# Side-chain swaps in a minibinder for the lactose-specific PTS component IIa

The target is the lactose-specific IIa component of the PTS system from Lactobacillales: MELGISRDQLTTISMNVILHAGNARDLNMSALDMLAKSDKDYDEIKRKMDSARKEINQAHKLQTDMIQLEANDKEVPFSVLFIHAQDTLMTITSEVMMTEKIVTILKNLEE

The starting binder has 74 residues: SIKEELKELVINSARLFLDLVKKYAGDKYPDEVDAAKKVIKKVETDPNISLFSLINLLRYMDYEIMFVTYDYIN

Modelled complex:
């Protein structure tokens, strides 16, 4: 069996994780900018946050797939880029989830 | 040793994740639950597991603990 992941495949996966996380951060920052205004469009904020979560979930799946391969005795090459991708995903996921809490709090206070 | 301490951290983190899912999330993370179980088995049974692999596995478990904590506990 041709098992194990090549350095090129790992680089591609890492860059896709970073891309999806970056897309989520862009959507999240846009939602935060809207939240900072007096006249908030909560329907549009919700759409942006849902899209951000979809991007996070795609990156999440890529990370889980990689860990599944490694746990099945497939060695993953040493990669600073993959470490960076995991850090980036962790940071941006935390930002999105915290923003979701802020939206809930503000919405409840205004209703 | 540092390697044995790291193995213990990985296993404990995976077990914590599994406990949190069972308690709060039900069957919402089937692939991640499977992955965490495989992580424990890999760490317990592979005498040649590298430090890099252990670091990858620990970072994954930290991410999953954060994910289930924010999504289902708070």
């Amino acid at each position: 069996m041709e098992l194990g992941i090549s350095r090129d495949q790992l680089t591609t996966i890492s860059m896709n994780v970073i891309l999806h996380a970056g897309n989520a951060r862009d959507l999240n920052m846009s939602a935060l900018d809207m939240l900072a205004k007096s006249d908030k469009d909560y329907d549009e904020i919700k759409r942006k946050m849902d899209s951000a979560r979809k991007e996070i979930n795609q990156a999440h799946k890529l990370q889980t797939d990689m860990i599944q391969l490694e746990a099945n005795d497939k060695e993953v090459p040493f990669s600073v880029l993959f470490i960076h991708a995991q850090d980036t995903l962790m940071t941006i996921t935390s930002e999105v989830m915290m923003t979701e809490k802020i939206v809930t709090i503000l919405k409840n206070l205004e209703e | 040793s540092i390697k044995e301490e790291l193995k213990e951290l990985v296993i404990n983190s995976a077990r914590l994740f599994l406990d949190l899912v069972k308690k709060y999330a039900g069957d919402k993370y089937p692939d991640e639950v499977d992955a965490a179980k495989k992580v424990i088995k890999k760490v317990e049974t592979d005498p040649n597991i590298s430090l890099f692999s252990l670091i990858n596995l620990l970072r994954y478990m930290d991410y999953e603990i954060m994910f289930v904590t924010y999504d289902y506990i708070n």

The site spans a helical stretch of the target from Arg53 to Asn72, a loop, and another helical stretch from Phe82 to Lys101. Binder helix 3 lies along both stretches, while helix 2 meets the region from target His60 to Asp73.

All structures here are computed, and every statement about binding is a prediction from a modeled interface rather than a measurement. Each mutant is built from and compared with the parent sequence, meaning the best design so far.

## Leu57Phe and Phe67Ile

What happens when binder helix 3 gains one aromatic ring and loses another?

Result: Predicted affinity increases sharply, and both swaps carry forward. Binder Leu57 touches target Ile67, whereas Phe57 also reaches Glu70 and Ala71. Binder Phe67 lies against target Ile56, His60, Thr93 and Met97, but its replacement only grazes the last two. The wider reach at position 57 may outweigh that loss, though neither swap is tested alone.

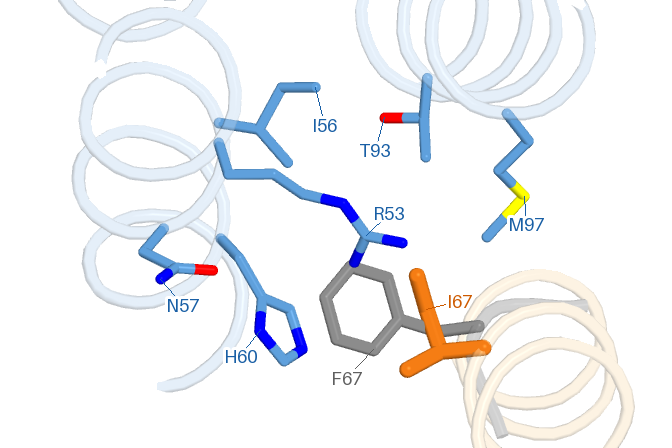
Phe67Ile near target Ile56, His60, Thr93 and Met97, with the old side chain gray, the new one orange and target residues blue. Here and below, any dashes link polar atoms that lie close in one sampled model; only those that persist from model to model count as bonds in the text.

## Glu32Lys and Asp34Glu

How does helix 2 take a charge reversal alongside a longer acid?

Result: The pair is expected to reduce affinity greatly, so the parent sequence stays. Binder Glu32 rests against target His60, which Lys32 hardly reaches. Binder Asp34 hydrogen-bonds to target Gln68, while Glu34 finds no lasting partner. Either loss could contribute.

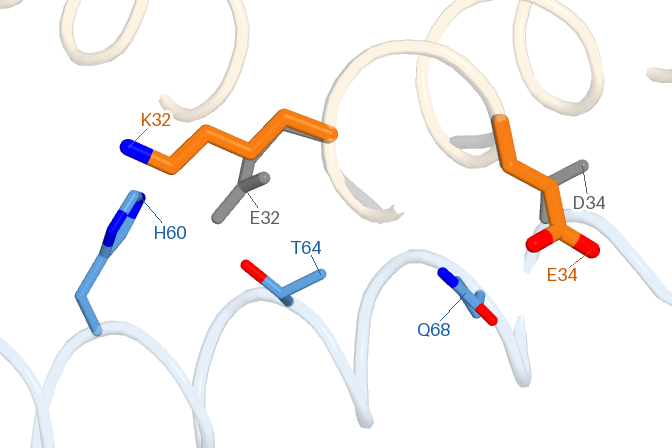
Glu32Lys and Asp34Glu with target His60, Thr64 and Gln68.

## Arg59Lys

Does it matter which positive side chain faces target Asp87?

Result: Lysine is expected to enhance affinity and joins the parent sequence. Both residues form a salt bridge with target Asp87 and lie against Ile83 and Gln86, so the local contacts do not explain the gain. Elsewhere, binder Phe52 picks up target Pro77 and binder Ile67 settles onto target Met97, which may reflect a better overall fit.

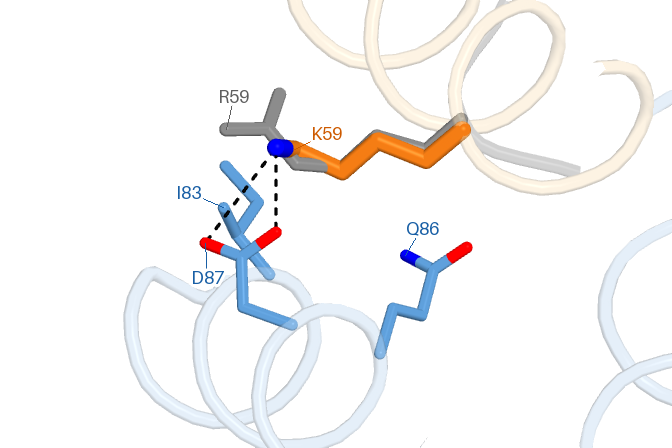
Arg59Lys beside target Ile83, Gln86 and Asp87.

## Tyr63Asn

Can a small amide stand in for a tyrosine midway along helix 3?

Result: Predicted affinity decreases steeply, and the swap is dropped. Binder Tyr63 contacts target His60, Leu89, Met90 and Thr93 and hydrogen-bonds to Thr93. Asn63 keeps only Met90. Asparagine is probably too short and polar to replace a ring that spans both target helices.

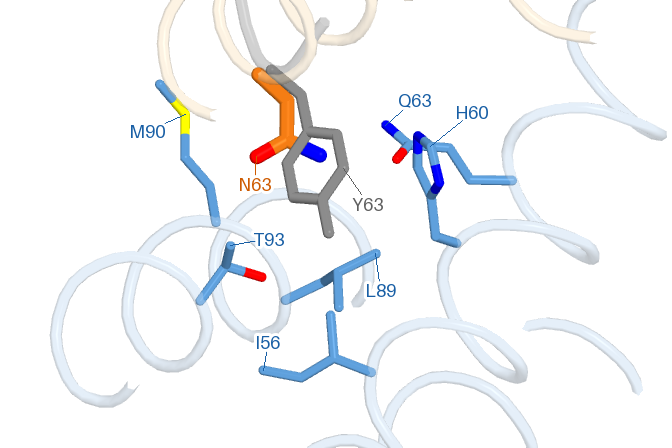
Tyr63Asn among target His60, Leu89, Met90 and Thr93.

## Asp31Ile, Lys38Arg and Met66Val

What follows from two swaps in helix 2 and one in helix 3?

Result: This mutant is expected to reduce affinity greatly and is set aside. In the parent sequence, the backbone of binder Asp31 hydrogen-bonds to target Gln68, Lys38 touches target Asn72, and Met66 covers target Met90, Thr93 and Met97. The mutant cannot be placed reliably on the target, so its contacts offer no explanation.

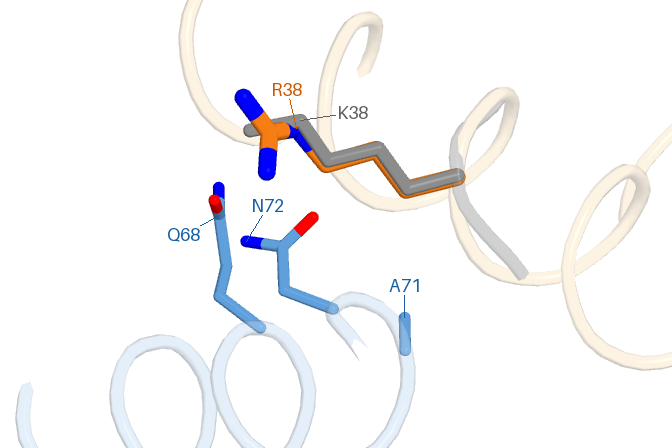
Lys38Arg near target Gln68, Ala71 and Asn72, with the mutant laid onto the pose of the parent sequence.

## Glu64Arg

What does reversing a helix 3 charge beside target His60 do?

Result: Predicted affinity decreases, so glutamate stays. Binder Glu64 both hydrogen-bonds to target His60 and packs against it, while Arg64 retains only the bond. Binder Lys59 also loses target Ile83. An acid may be the better neighbor for histidine, which can carry a positive charge.

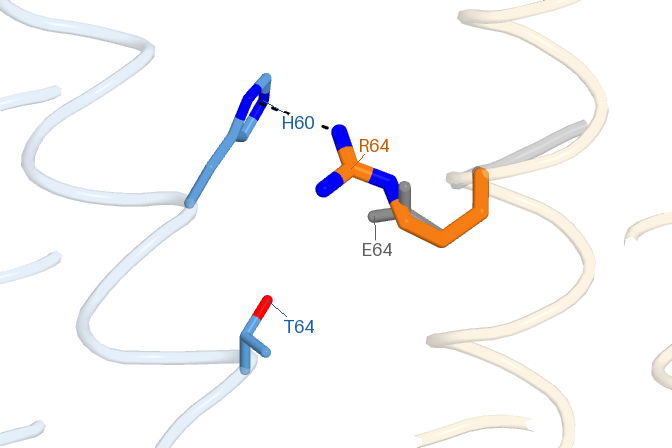
Glu64Arg next to target His60 and Thr64.

## Phe52Tyr

How does a hydroxyl affect the binder ring that faces the target loop?

Result: The swap is expected to reduce affinity and is not kept. Binder Phe52 nestles against target Pro77, Phe78, Ser79 and Ile83. Tyr52 hydrogen-bonds to the backbone of Pro77 and Ser79 but stops packing against Ser79, and binder Tyr70 loses its hold on target Glu100. The new bonds may not repay the cost of taking a hydroxyl out of water.

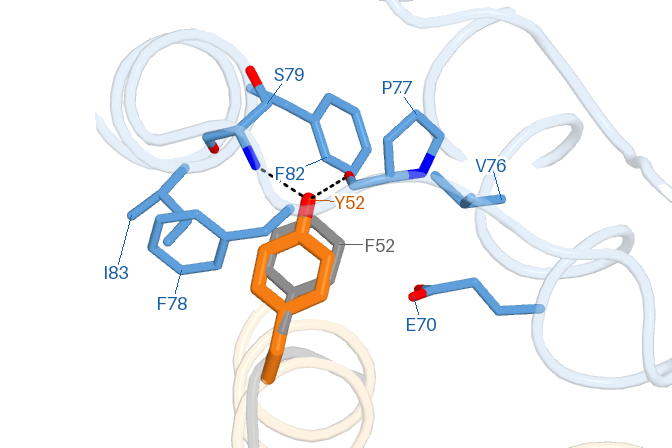
Phe52Tyr with target Pro77, Phe78, Ser79 and Ile83.

## Ile67Tyr

What if binder position 67 becomes aromatic again, this time as tyrosine?

Result: Predicted affinity decreases, and isoleucine remains. Both side chains touch target Met97, and tyrosine adds a hydrogen bond to target Asn57. The contacts alone do not account for the decline, though a bulky ring may sit less comfortably here.

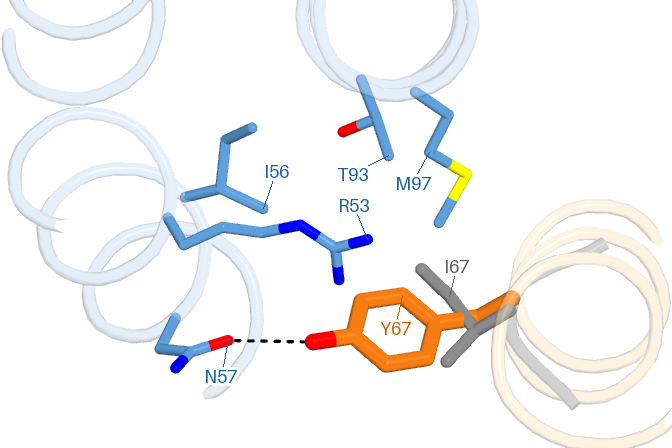
Ile67Tyr near target Ile56, Asn57, Thr93 and Met97.

## Phe52Tyr and Asp71Glu

How does Tyr52 fare when paired with a longer acid at the other end of helix 3?

Result: Together the swaps are expected to reduce affinity, and neither is adopted. Binder Tyr52 again bonds to the target loop's backbone, while Glu71 preserves the salt bridge that Asp71 makes with target Arg53. The outcome resembles that of Phe52Tyr alone, suggesting that the longer acid changes little.

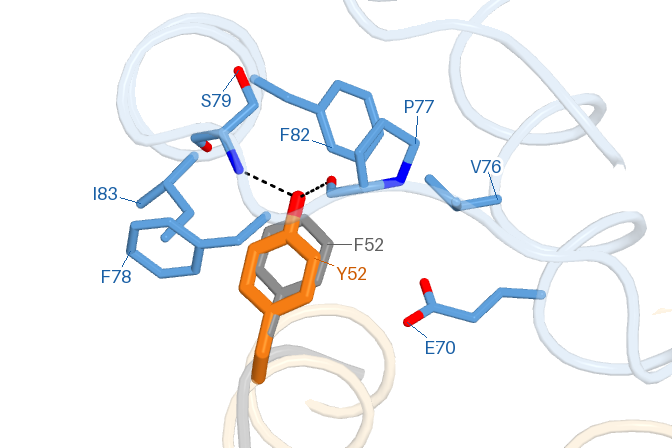
Phe52Tyr beside target Val76, Pro77, Phe78, Ser79 and Ile83.

## Lys38Arg

What does arginine at binder position 38 do on its own?

Result: Predicted affinity decreases sharply, so lysine stays. Binder Lys38 leans on target Asn72, and Arg38 keeps that contact while adding a hydrogen bond to it. Nothing in these contacts explains so large a drop. The swap may, however, account for some of the decline in the earlier triple mutant that contains it.

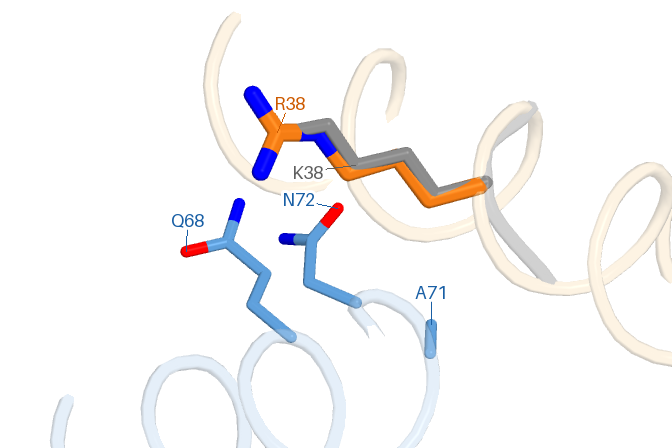
Lys38Arg facing target Gln68, Ala71 and Asn72.

## Ala35Val, Tyr60Asn and Asp62His

How does a larger residue in helix 2 combine with an amide and a histidine in helix 3?

Result: A large decrease in affinity is predicted, and the parent sequence stands. Binder Tyr60 lies across target Gln63, Thr64 and Ile67 and hydrogen-bonds to Thr64, whereas Asn60 reaches only Ile67. Binder Val35 adds target Ile67 to alanine's contact with Gln68, and position 62 only brushes target Met90 either way. Binder Asp31 and Lys38 also lose their contacts. Removal of the ring is a plausible cause, but it is not isolated.

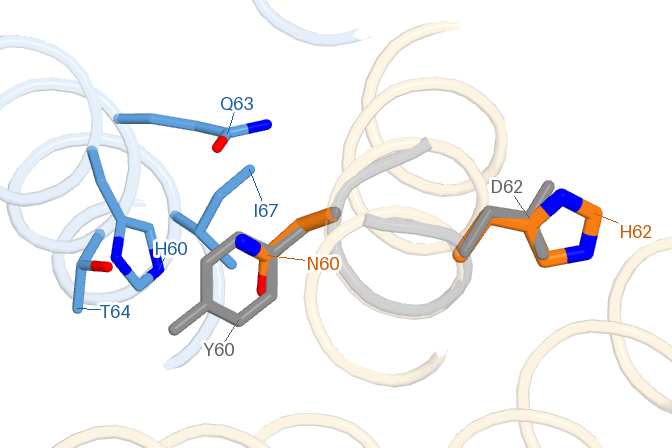
Tyr60Asn and Asp62His with target His60, Gln63, Thr64 and Ile67.

## Phe52Val and Tyr60His

What happens when two aromatic residues of helix 3 become smaller?

Result: The combination is expected to reduce affinity greatly and is discarded. Binder Phe52 normally meets the target loop, and Tyr60 the surface around target Thr64. Shrinking both could loosen two patches at once, but the mutant has no dependable modeled position in which to check this.

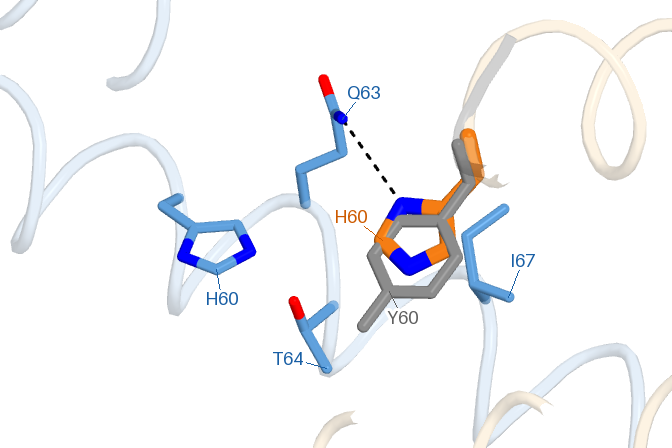
Tyr60His near target His60, Gln63, Thr64 and Ile67.

## Asn74Asp

Does an acidic side chain at the binder's C-terminus make a difference?

Result: Predicted affinity is essentially unchanged, and the parent sequence keeps asparagine. Either residue makes only glancing contact with target Lys101. Opposite charges could attract here, but a chain end is probably too mobile and exposed to benefit.

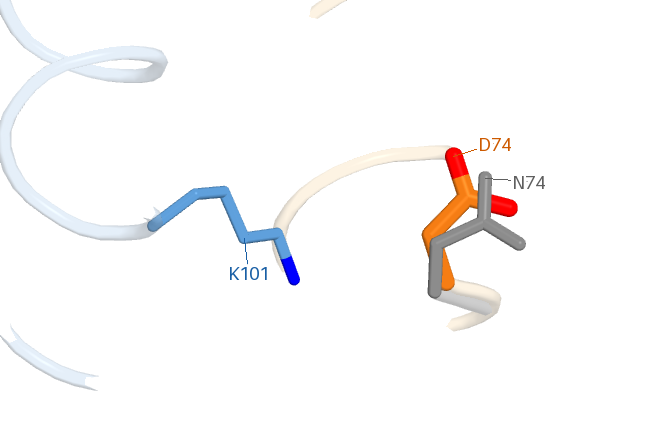
Asn74Asp beside target Lys101.

## Glu32Leu, Ala35Lys and Lys38Asn

What comes of redistributing the charges along helix 2?

Result: Predicted affinity decreases, and none of the swaps is kept. Binder Leu32 loses glutamate's contact with target His60. Binder Lys35 keeps alanine's contact with target Gln68, adds a backbone hydrogen bond to it and reaches Thr64. Binder Asn38 leaves target Asn72 to bond with Gln68. Meanwhile, binder Asp31 and Asp34 lose their own bonds to Gln68, so the new ones may merely replace the old.

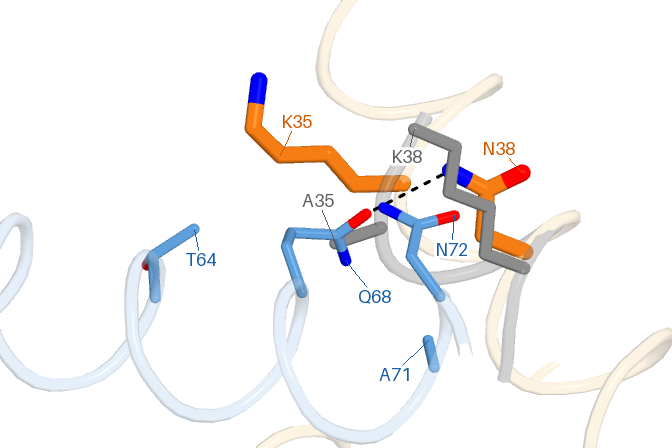
Lys38Asn and Ala35Lys with target Thr64, Gln68, Ala71 and Asn72.

## Asp34Glu, Ala35Val and Asn56Ile

How does the binder respond to a longer acid and two branched, nonpolar side chains?

Result: This mutant is expected to enhance affinity and becomes the parent sequence. Binder Asn56 hydrogen-bonds to target Glu70 and Gln86 and touches Glu70 and Phe82. Ile56 gives up the Glu70 bond, holds Gln86 through a backbone hydrogen bond, and extends its packing to target Ile67 and Gln86. Binder Val35 also reaches target Ile67, while positions 31 and 34 lose their bonds to target Gln68.

Better cover of nonpolar target Ile67 may outweigh those losses. Asp34Glu and Ala35Val each appear earlier in poorer mutants, but with other partners, so no single swap can take the credit.

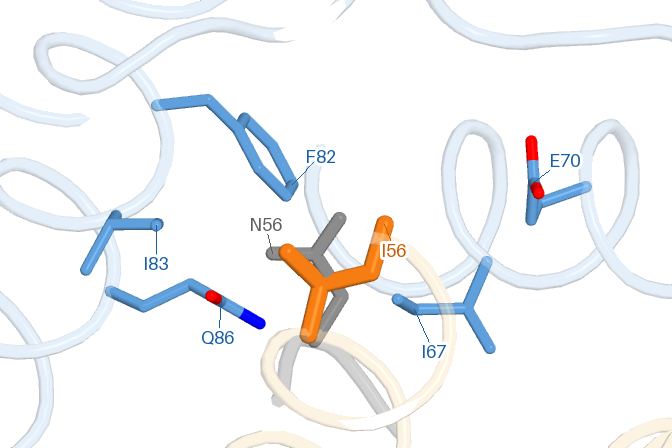
Asn56Ile among target Ile67, Glu70, Phe82, Ile83 and Gln86.

## Phe52Ser and Ile56Val

What is the effect of trimming two side chains a turn apart in helix 3?

Result: Predicted affinity decreases, and the parent sequence is retained. Binder Phe52 contacts target Val76 through Ser79 as well as Ile83, but Ser52 keeps only Phe78. Binder Val56 retains target Phe82 and the backbone bond to Gln86 and gains Ile83, yet no longer packs against Ile67, Glu70 or Gln86. Lost nonpolar surface at either position could be responsible.

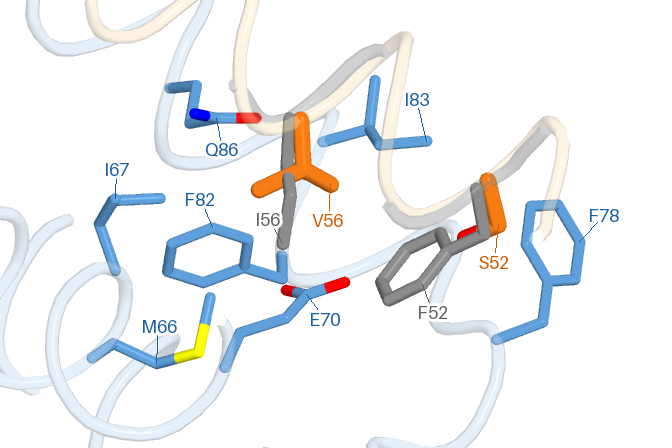
Ile56Val and Phe52Ser with target Ile67, Glu70, Phe78, Phe82, Ile83 and Gln86.

## Which design comes out ahead?

The best design carries Asp34Glu, Ala35Val, Asn56Ile, Leu57Phe, Arg59Lys and Phe67Ile. Its predicted affinity is far higher than that of the start, and its interface is modeled with confidence.

Its sequence is: SIKEELKELVINSARLFLDLVKKYAGDKYPDEVEVAKKVIKKVETDPNISLFSLIIFLKYMDYEIMIVTYDYIN

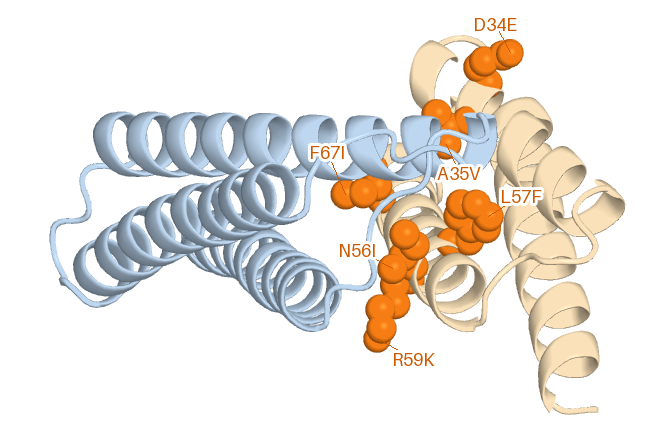
The whole final complex, with the target pale blue, the binder pale orange and side chains that differ from the start as orange spheres.

## What does this target want from a binder?

The predictions favor a long aromatic and nonpolar face on binder helix 3. Phe52 meets the target loop, Tyr60 covers the area around target Thr64, and Tyr63 spans target His60 and Thr93. Binder Ile56 and Phe57, with Val35 from helix 2, gather around target Ile67, although the support for each comes from combined swaps. Binder Met66 and Tyr70 continue the modeled face toward target Met97.

Around this core, the predictions favor particular charged residues on the binder: Lys59 opposite target Asp87, Glu64 and probably Glu32 beside target His60, and Lys38 by target Asn72. Either acid at binder position 71 pairs with target Arg53, while position 74 accepts asparagine or aspartate.

They disfavor shrinking the binder's rings at 52, 60 and 63, placing tyrosine at 52 or 67, and placing arginine at 38 or 64. Several mutants gain a hydrogen bond yet lose predicted affinity, so the modeled preference is for preserving broad, close packing ahead of adding polar contacts.